The starting design is an antibody Fv whose heavy and light chains both meet one face of the target, a DUF2188 domain-containing protein. Residues are numbered sequentially along each chain.

Target sequence: MSIDRIVFTVTRHEGQWAVEQDGRYFAHSREKEEAKAAANRHARAAQDEGRACQVRVLGEHGFLNG

Starting design: VH: QVQLQQWGAGLLKPSETLSLTCAVYGVSLSNSIYYWIRQPPGKGLEWIGEIVANGDAYYNPSLKSRVTISVDTSKNQFSLKLSSVTAADTAVYYCARSDDDTSDSDDEAFDIWGQGTMVTVSS VL: DIQMTQSPSSLSASVGDRVTITCRASQSVSSYLNWYQQKPGKAPKLLIYAASSLQSGVPSRFSGSGSGTDFTLTISSLQPEDFATYYCQQSGSTPYTFGQGTKLEIK

Structure prediction before any mutation:
Amino acid sequence: MSIDRIVFTVTRHEGQWAVEQDGRYFAHSREKEEAKAAANRHARAAQDEGRACQVRVLGEHGFLNG
Amino acid sequence: QVQLQQWGAGLLKPSETLSLTCAVYGVSLSNSIYYWIRQPPGKGLEWIGEIVANGDAYYNPSLKSRVTISVDTSKNQFSLKLSSVTAADTAVYYCARSDDDTSDSDDEAFDIWGQGTMVTVSS
Amino acid sequence: DIQMTQSPSSLSASVGDRVTITCRASQSVSSYLNWYQQKPGKAPKLLIYAASSLQSGVPSRFSGSGSGTDFTLTISSLQPEDFATYYCQQSGSTPYTFGQGTKLEIK
């Protein structure tokens, strides 16, 4: 089940924000919002190709608006 | 309330390994970036490095060859090891965090600090 | 590494004075500049983040300004509890670095 879903995770890598997918890191940026935007662009591209995907963001996973 | 409490041995001989632990209360480790920072007596602050819950760590290049920062998510703790200590490593060591669970840009400001652990390396 | 230089290294002031402390970065840190207060025997306390944003629970007499390389912390009317050492810290680029500190003493 979960191995069919593409997961993009916005997290810290090498002192920057980056997008992680399957152990690979890309779109490194000082700005968290730039990494989030990159993750969303990749997720949208995958969805347009008919693939299930998910975006996770460090500190926002499981967080309810507070 | 989010709190950080730290512990570890405060007196070391040269060449030993410094080992400190920081426990996170009030929130899961997965919500933030965690740090170690040190301050030699009567001097300024030095950033040692950072870690997040997935184990990704990054270190100050000045210390990288001797530093390891680790997490234990089952205990909600993170730790510092500094090998081959000398008198120059005598300092108060702090754990800290930056809050990163909002939608706004982070500034990596250290909003919560542990109480500090004085580490003395005998000469 | 980005070097942070504070001025002055120490100063004496009286309760009620306006106090200004400056911090200069060796290269631009945009607005990624934080200020801390530290009293003897205690951990630093965050005052200002993002150059000018006041941390929750910090009195409004504290304010920060600047961007790029030049930053200022201002205490508009000094109180007895404000005598401490103040540090700036950049978070624009790792390794994060601190100024050398400014010790504020009672005159």

Target Arg12 and Trp17 lie on strands near the center of the site. Heavy Ile33 rests against both, while Arg12 also touches heavy Val52, forms salt bridges with heavy Glu50 and Glu108, and hydrogen-bonds to light Tyr96. To one side, heavy Tyr58 and light Thr94 cover the target's Glu14–Gly15 loop. To the other, the light chain holds target Arg30 and Glu31. All structures and binding effects described here are predictions from modelled interfaces, not measurements.

The first round makes the heavy swaps D56N/D100Q. Asp56 hydrogen-bonds to target Tyr25, and Asp100 lies against target Trp17 and pairs with Lys32. Predicted affinity increases, and this variant becomes the current lead. Asn56 keeps the Tyr25 bond and adds one to the target's Arg12 backbone, while Gln100 stays on Trp17 but releases Lys32. The added bond may help, since an amide can donate hydrogen bonds where a carboxylate cannot, but neither swap is isolated.

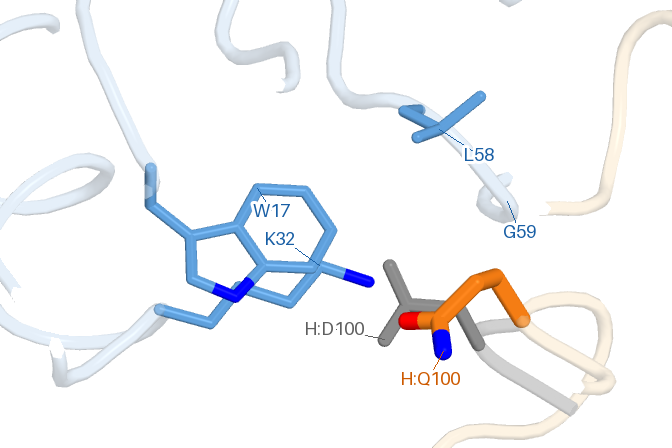
Heavy D100Q near target Trp17, Lys32, Leu58 and Gly59, with the old side chain gray, the new one orange and target residues blue. Here and below, any dashes link polar atoms that lie close in one sampled model; a bond that most other predictions lack is treated as absent in the text.

Round 2 tries heavy A53H/Q100L/E108Y. Ala53 grazes target Asn65, Gln100 sits on Trp17, and Glu108 pairs with Arg12 and Arg30. The set is predicted to diminish binding. Leu100 reaches target Leu58, which His53 only brushes, and Tyr108 hydrogen-bonds to Arg12 and Trp17. These contacts may not repay the loss of the salt bridges and of the bond from light Tyr96 to Arg12.

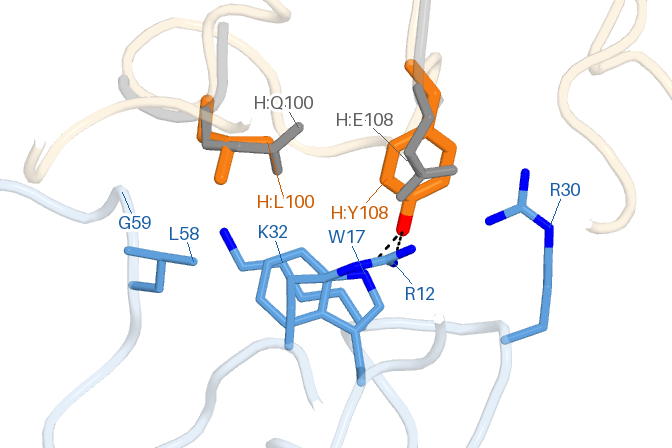
Heavy E108Y/Q100L among target Arg12, Trp17, Arg30 and Lys32.

Round 3 combines heavy N56L with light S91Y. Asn56 bonds to target Tyr25 and the Arg12 backbone, and the backbone of Ser91 bonds to target Arg30. Predicted affinity is much lower, and no reliable pose emerges. Leucine cannot make the amide's bonds and tyrosine may crowd its surroundings, so either could be responsible.

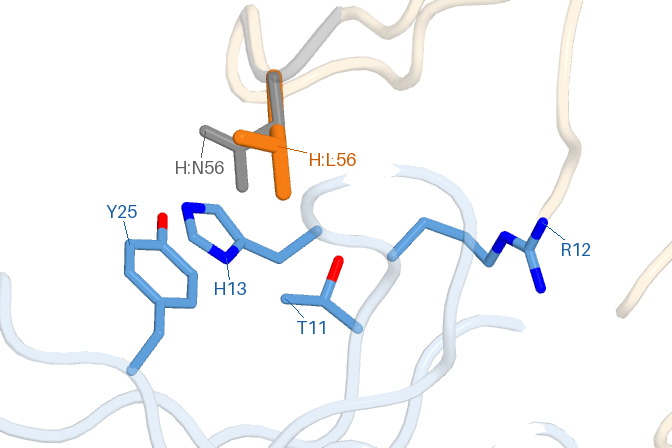
Heavy N56L overlaid on the earlier pose, beside target Arg12 and Tyr25.

In round 4, heavy Y58N/Q100D accompanies light P95V. Tyr58 covers target Glu14 and Gly15, Gln100 touches Trp17, and Pro95 has no lasting target contact. Predicted affinity decreases sharply, leaving the binder's placement uncertain. The starting design accommodates Asp100, so suspicion falls more on the missing ring or the altered light-chain loop.

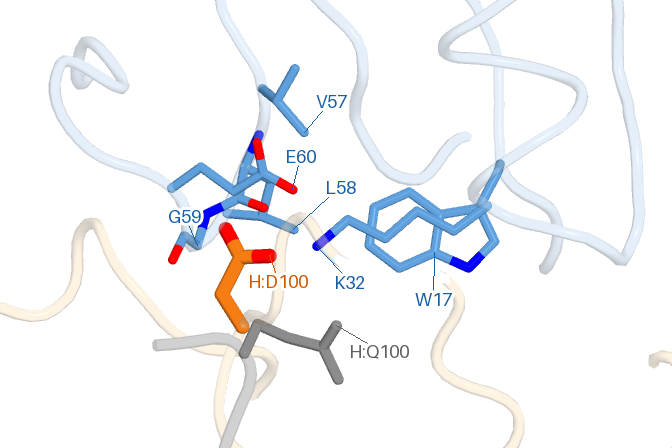
Heavy Q100D overlaid on the earlier pose, near target Trp17 and Lys32.

Round 5 introduces heavy Y58G/S103D/E108D, changing the tyrosine over the target loop, a serine without regular target contact, and the glutamate paired with Arg12 and Arg30. These swaps are predicted to diminish binding greatly, and the complex has no dependable arrangement. Glycine leaves nothing to cover the loop, a plausible cause that cannot be separated from the other changes.

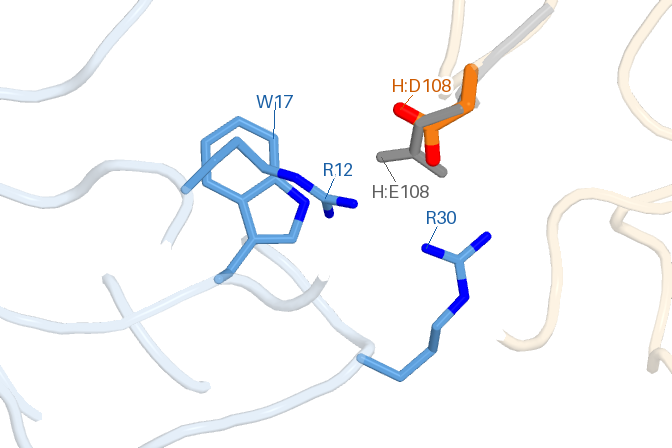
Heavy E108D overlaid on the earlier pose, with target Arg12, Trp17 and Arg30.

Heavy I33Q stands alone in round 6, replacing the isoleucine that rests on target Arg12 and Trp17. Predicted affinity is far lower, with no convincing pose. A branched hydrocarbon probably suits the indole ring and the arginine's aliphatic stem better than a polar amide does.

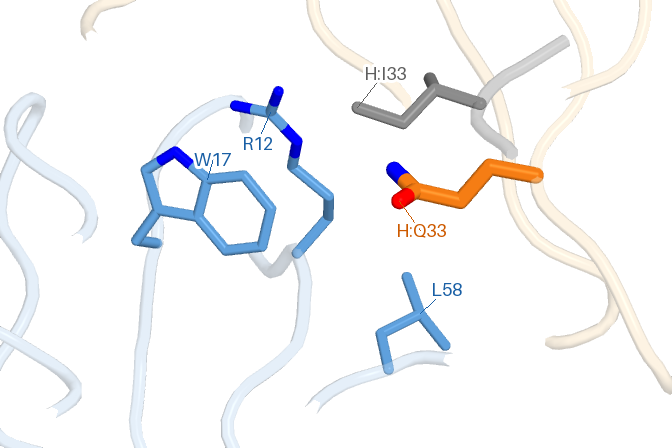
Heavy I33Q beside target Arg12, Trp17 and Leu58.

Round 7 brings heavy Y58R/D101L/E108P. Tyr58 lies on the target's Glu14–Gly15 loop, Asp101 skims Gly59, and Glu108 bridges the arginines. Predicted affinity decreases steeply, and the binding mode is unresolved. Losing the ring, losing the charge at 108 and constraining the third heavy loop with proline could each contribute.

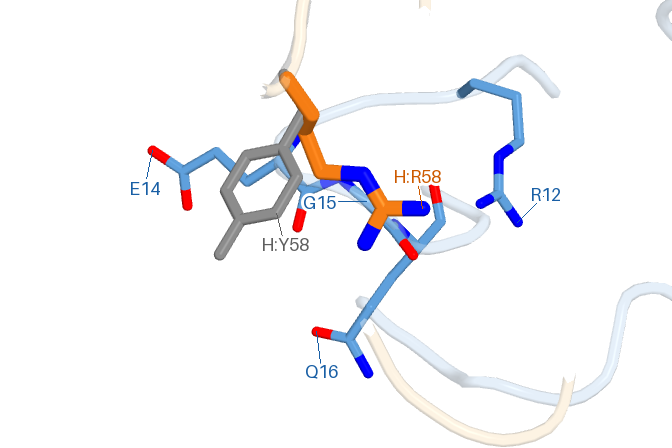
Heavy Y58R overlaid on the earlier pose, near target Glu14 and Gly15.

Round 8 tests heavy N31D, at a residue that only brushes target Leu58, Gly59 and Phe63. The swap is predicted to boost binding substantially and is carried into the current lead. Asp31 itself still just grazes Leu58 and Gly59. Elsewhere, heavy Val52 and Gln100 settle against target Leu58, and light Ser91 gains a bond to Arg30 as light Gly92 loses one. The interface may be seated better, but Asp31's own contacts do not explain the gain.

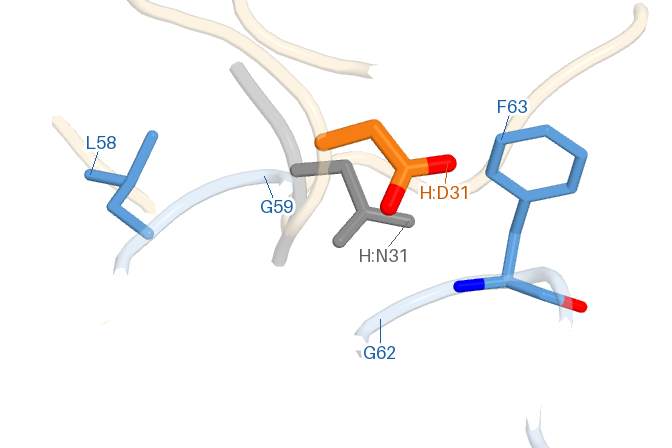
Heavy N31D near target Leu58, Gly59 and Phe63.

Round 9 pairs heavy Q100E with light T94L. Gln100 now touches target Trp17 and Leu58 and bonds to Lys32, while Thr94 rests on target Gly15 and bonds to its backbone. Predicted affinity is much lower, and no trustworthy pose is found. Leucine lacks threonine's hydroxyl, and a charge may sit poorly beside Leu58, though the two effects remain entangled.

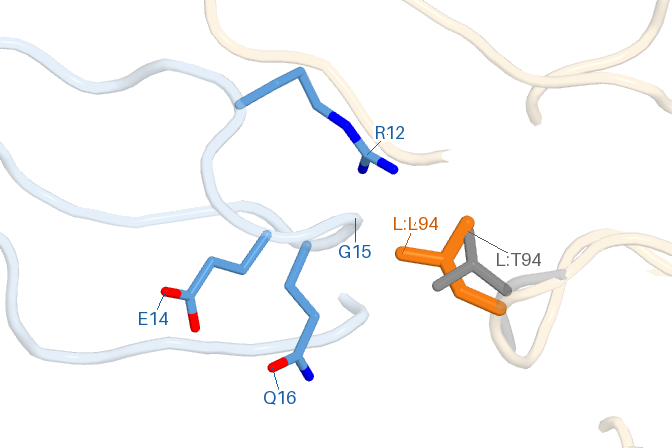
Light T94L overlaid on the earlier pose, beside target Glu14 and Gly15.

Heavy E108Y and light Y32F make up round 10. In the current lead, Glu108 pairs with target Arg30, and Tyr32 lies against Arg30 and Glu31, hydrogen-bonding to the latter. Together they are predicted to diminish binding markedly. Tyr108 again bonds to Arg12 and Trp17 but supplies no charge, Phe32 keeps only the packing on Arg30, and light Ser91 loses a bond to that arginine. Weaker polar pairing with this charged patch is a likely cause.

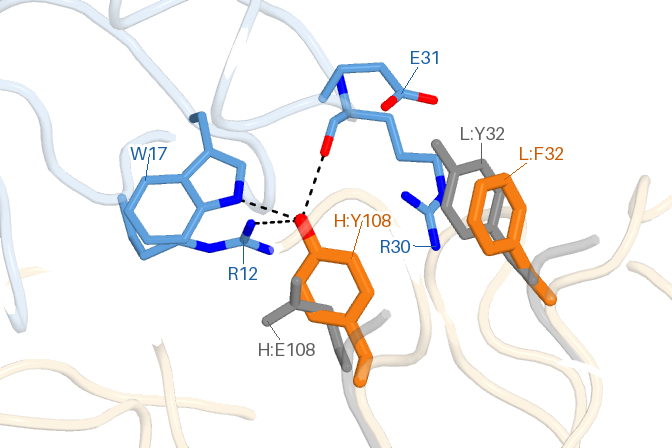
Heavy E108Y and light Y32F with target Arg12, Trp17, Arg30 and Glu31.

Round 11 isolates heavy Y58R over target Glu14 and Gly15. Predicted affinity decreases sharply, without a credible pose. Although arginine could in principle pair with Glu14, the loop seems to prefer tyrosine's flat ring, which can lie close to a glycine backbone.

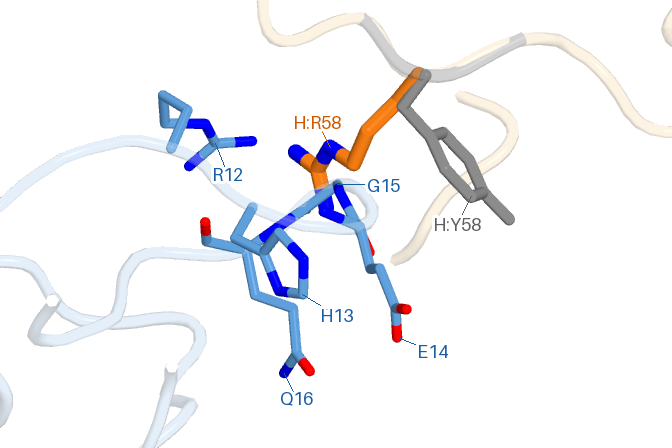
Heavy Y58R overlaid on the earlier pose, along target Arg12 through Gln16.

Round 12 makes heavy D101S/D107T/E108D. Asp101 and Asp107 lie at the fringes of target Gly59 and Arg30, respectively, and Glu108 pairs with Arg30. Predicted affinity is higher, and all three swaps enter the current lead. Ser101 and Thr107 remain marginal, but Asp108 pairs with Arg12, while heavy Asp106 takes over Arg30 and bonds to Trp17. Heavy Asn54 gains a bond to target Thr11, and light Ser91 loses one to Arg30. Sharing the arginines between separate aspartates may help, though no single swap can be credited. Asp108 is evidently tolerated here, which points to its companions in round 5.

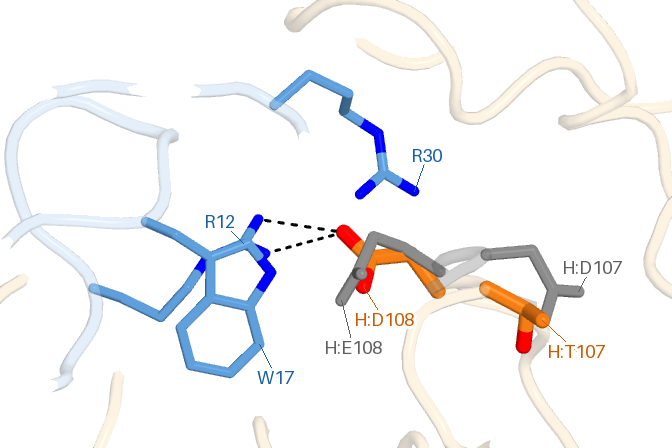
Heavy E108D/D107T near target Arg12, Trp17 and Arg30.

In round 13 the swaps are heavy N54I/N56T/S101Q. Asn54 bonds to target Thr11, Asn56 bonds to Tyr25 and the Arg12 backbone, and Ser101 skims Gly59. Predicted affinity is far lower. Ile54 hardly reaches Thr11, and Thr56 merely leans on target His13. A new bond from Gln101 to target His61 apparently cannot make up for those the asparagines provided.

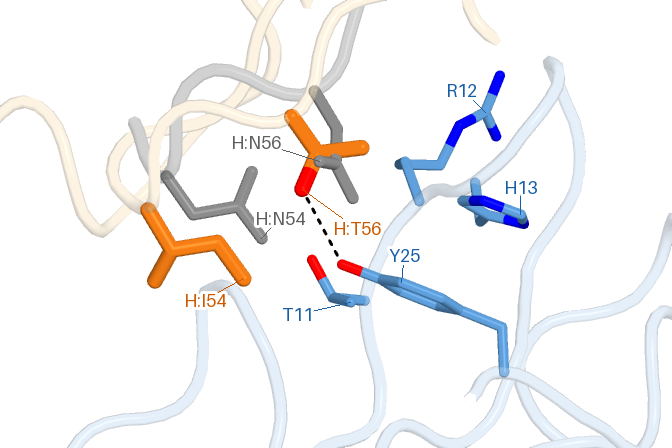
Heavy N56T/N54I beside target Thr11, Arg12, His13 and Tyr25.

Round 14 applies light Y32H to the ring that rests on target Arg30 and Glu31 and bonds to Glu31. Predicted affinity is about the same, so the current lead stands. His32 lies against Arg30 and bonds to both residues, although heavy Asp106 loses a bond to the target's Lys32 backbone. A different polar ring seems able to do tyrosine's job.

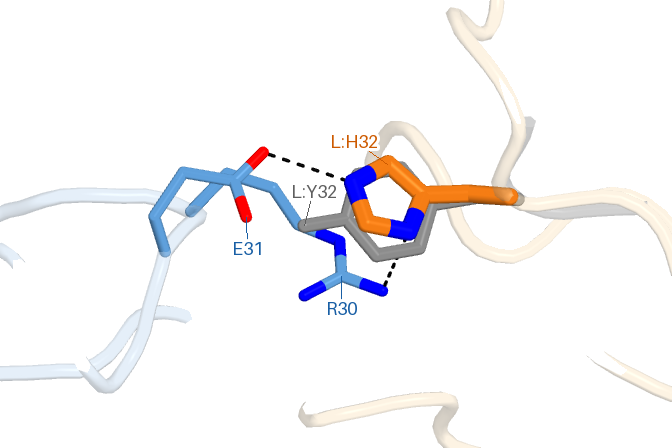
Light Y32H with target Arg30 and Glu31.

Round 15 puts heavy Y58W at the contact with target Glu14 and Gly15. This swap is predicted to diminish binding severely, and the pose becomes uncertain. Aromatic character alone appears insufficient, so tyrosine's particular size and shape, or perhaps its hydroxyl, probably matter.

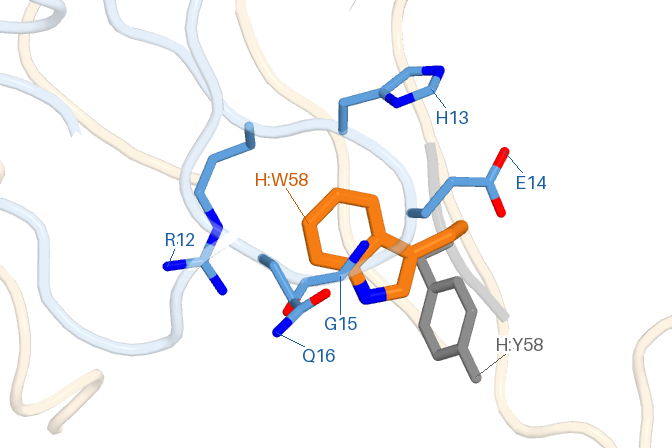
Heavy Y58W overlaid on the earlier pose, near target Glu14 and Gly15.

Light S91M, in round 16, changes a residue that holds target Arg30 through its backbone. Predicted affinity is essentially unchanged, and the swap is not kept. Met91 retains that bond, which needs no particular side chain, though round 3 leaves doubt about bulky rings here. Heavy Asp106 loses its bonds to target Trp17, Arg30 and Lys32, perhaps offset as heavy Thr102 and Ser105 take up Lys32.

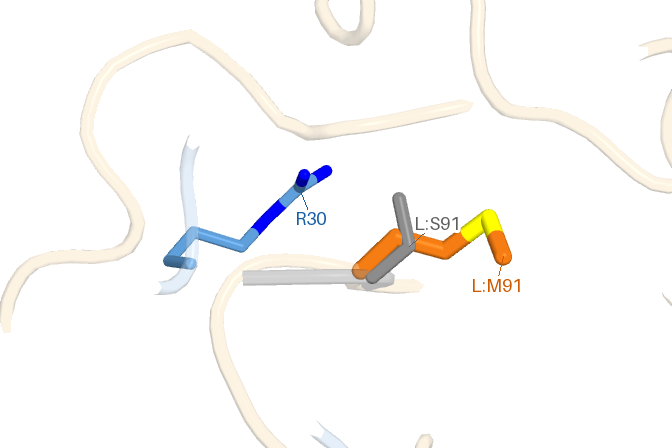
Light S91M beside target Arg30.

Round 17 joins heavy D106W with light Y32N. Asp106 engages target Trp17, Arg30 and Lys32, despite lying near the like-charged Glu31, and Tyr32 holds Arg30 and Glu31. Predicted affinity decreases. Neither new residue keeps a stable target contact, and light Thr94 slips off Gly15. Tryptophan may be too bulky and asparagine too short, but their shares of the loss are unknown.

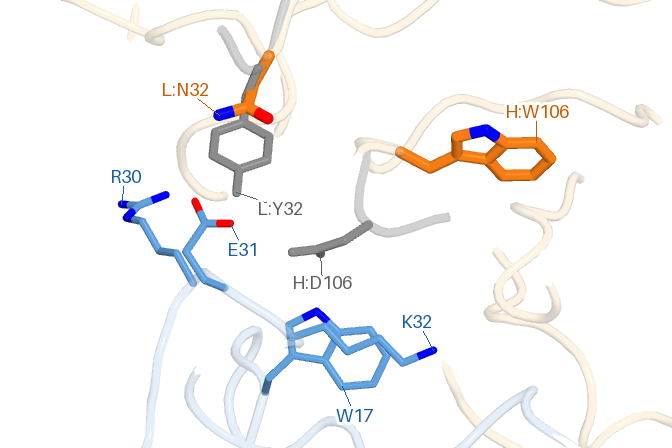
Heavy D106W and light Y32N near target Trp17, Arg30, Glu31 and Lys32.

The best design overall is the lead from round 12, which carries heavy N31D/D56N/D100Q/D101S/D107T/E108D and the original light chain. Its predicted affinity is much higher than that of the starting design. In its confidently modelled interface, heavy Asp31 also bonds to target His61, and heavy Ser30 meets target Gly59 backbone to backbone.

Final design: VH: QVQLQQWGAGLLKPSETLSLTCAVYGVSLSDSIYYWIRQPPGKGLEWIGEIVANGNAYYNPSLKSRVTISVDTSKNQFSLKLSSVTAADTAVYYCARSDQSTSDSDTDAFDIWGQGTMVTVSS VL: DIQMTQSPSSLSASVGDRVTITCRASQSVSSYLNWYQQKPGKAPKLLIYAASSLQSGVPSRFSGSGSGTDFTLTISSLQPEDFATYYCQQSGSTPYTFGQGTKLEIK

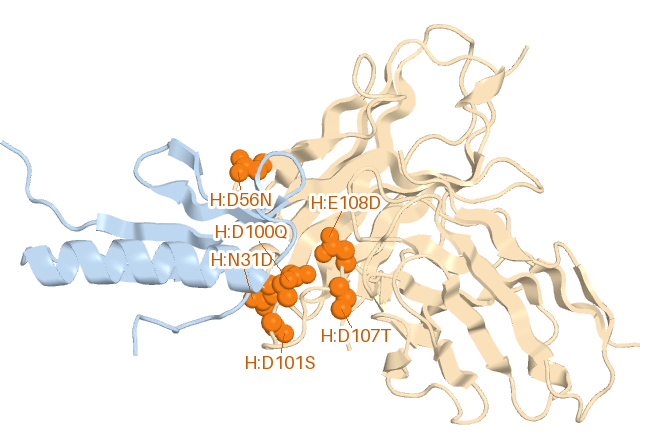
The final complex, with the target pale blue, the binder pale orange and side chains that differ from the start as orange spheres.

For this target, the predictions favor a binder that combines close packing with acidic partners for the arginines. Single swaps give the firmest support: isoleucine at heavy 33 against target Arg12 and Trp17, tyrosine at heavy 58 over Glu14 and Gly15, and aspartate at heavy 31 near the Leu58–His61 loop. Evidence from contacts and combined swaps favors carboxylates at heavy 50 and 108 for Arg12 and at heavy 106 for Arg30, asparagines at heavy 54 and 56 for Thr11, Tyr25 and the Arg12 backbone, and glutamine at heavy 100 against Trp17 and Leu58. On the light chain, position 32 suits a hydrogen-bonding ring, threonine fits at 94, and 91 accepts serine or methionine. The predictions argue against replacing heavy Tyr58, even with another aromatic, or putting a polar amide at heavy 33. More tentatively, they disfavor removing the charge at heavy 108 or trading the interface's hydrogen-bonding side chains for hydrophobic ones.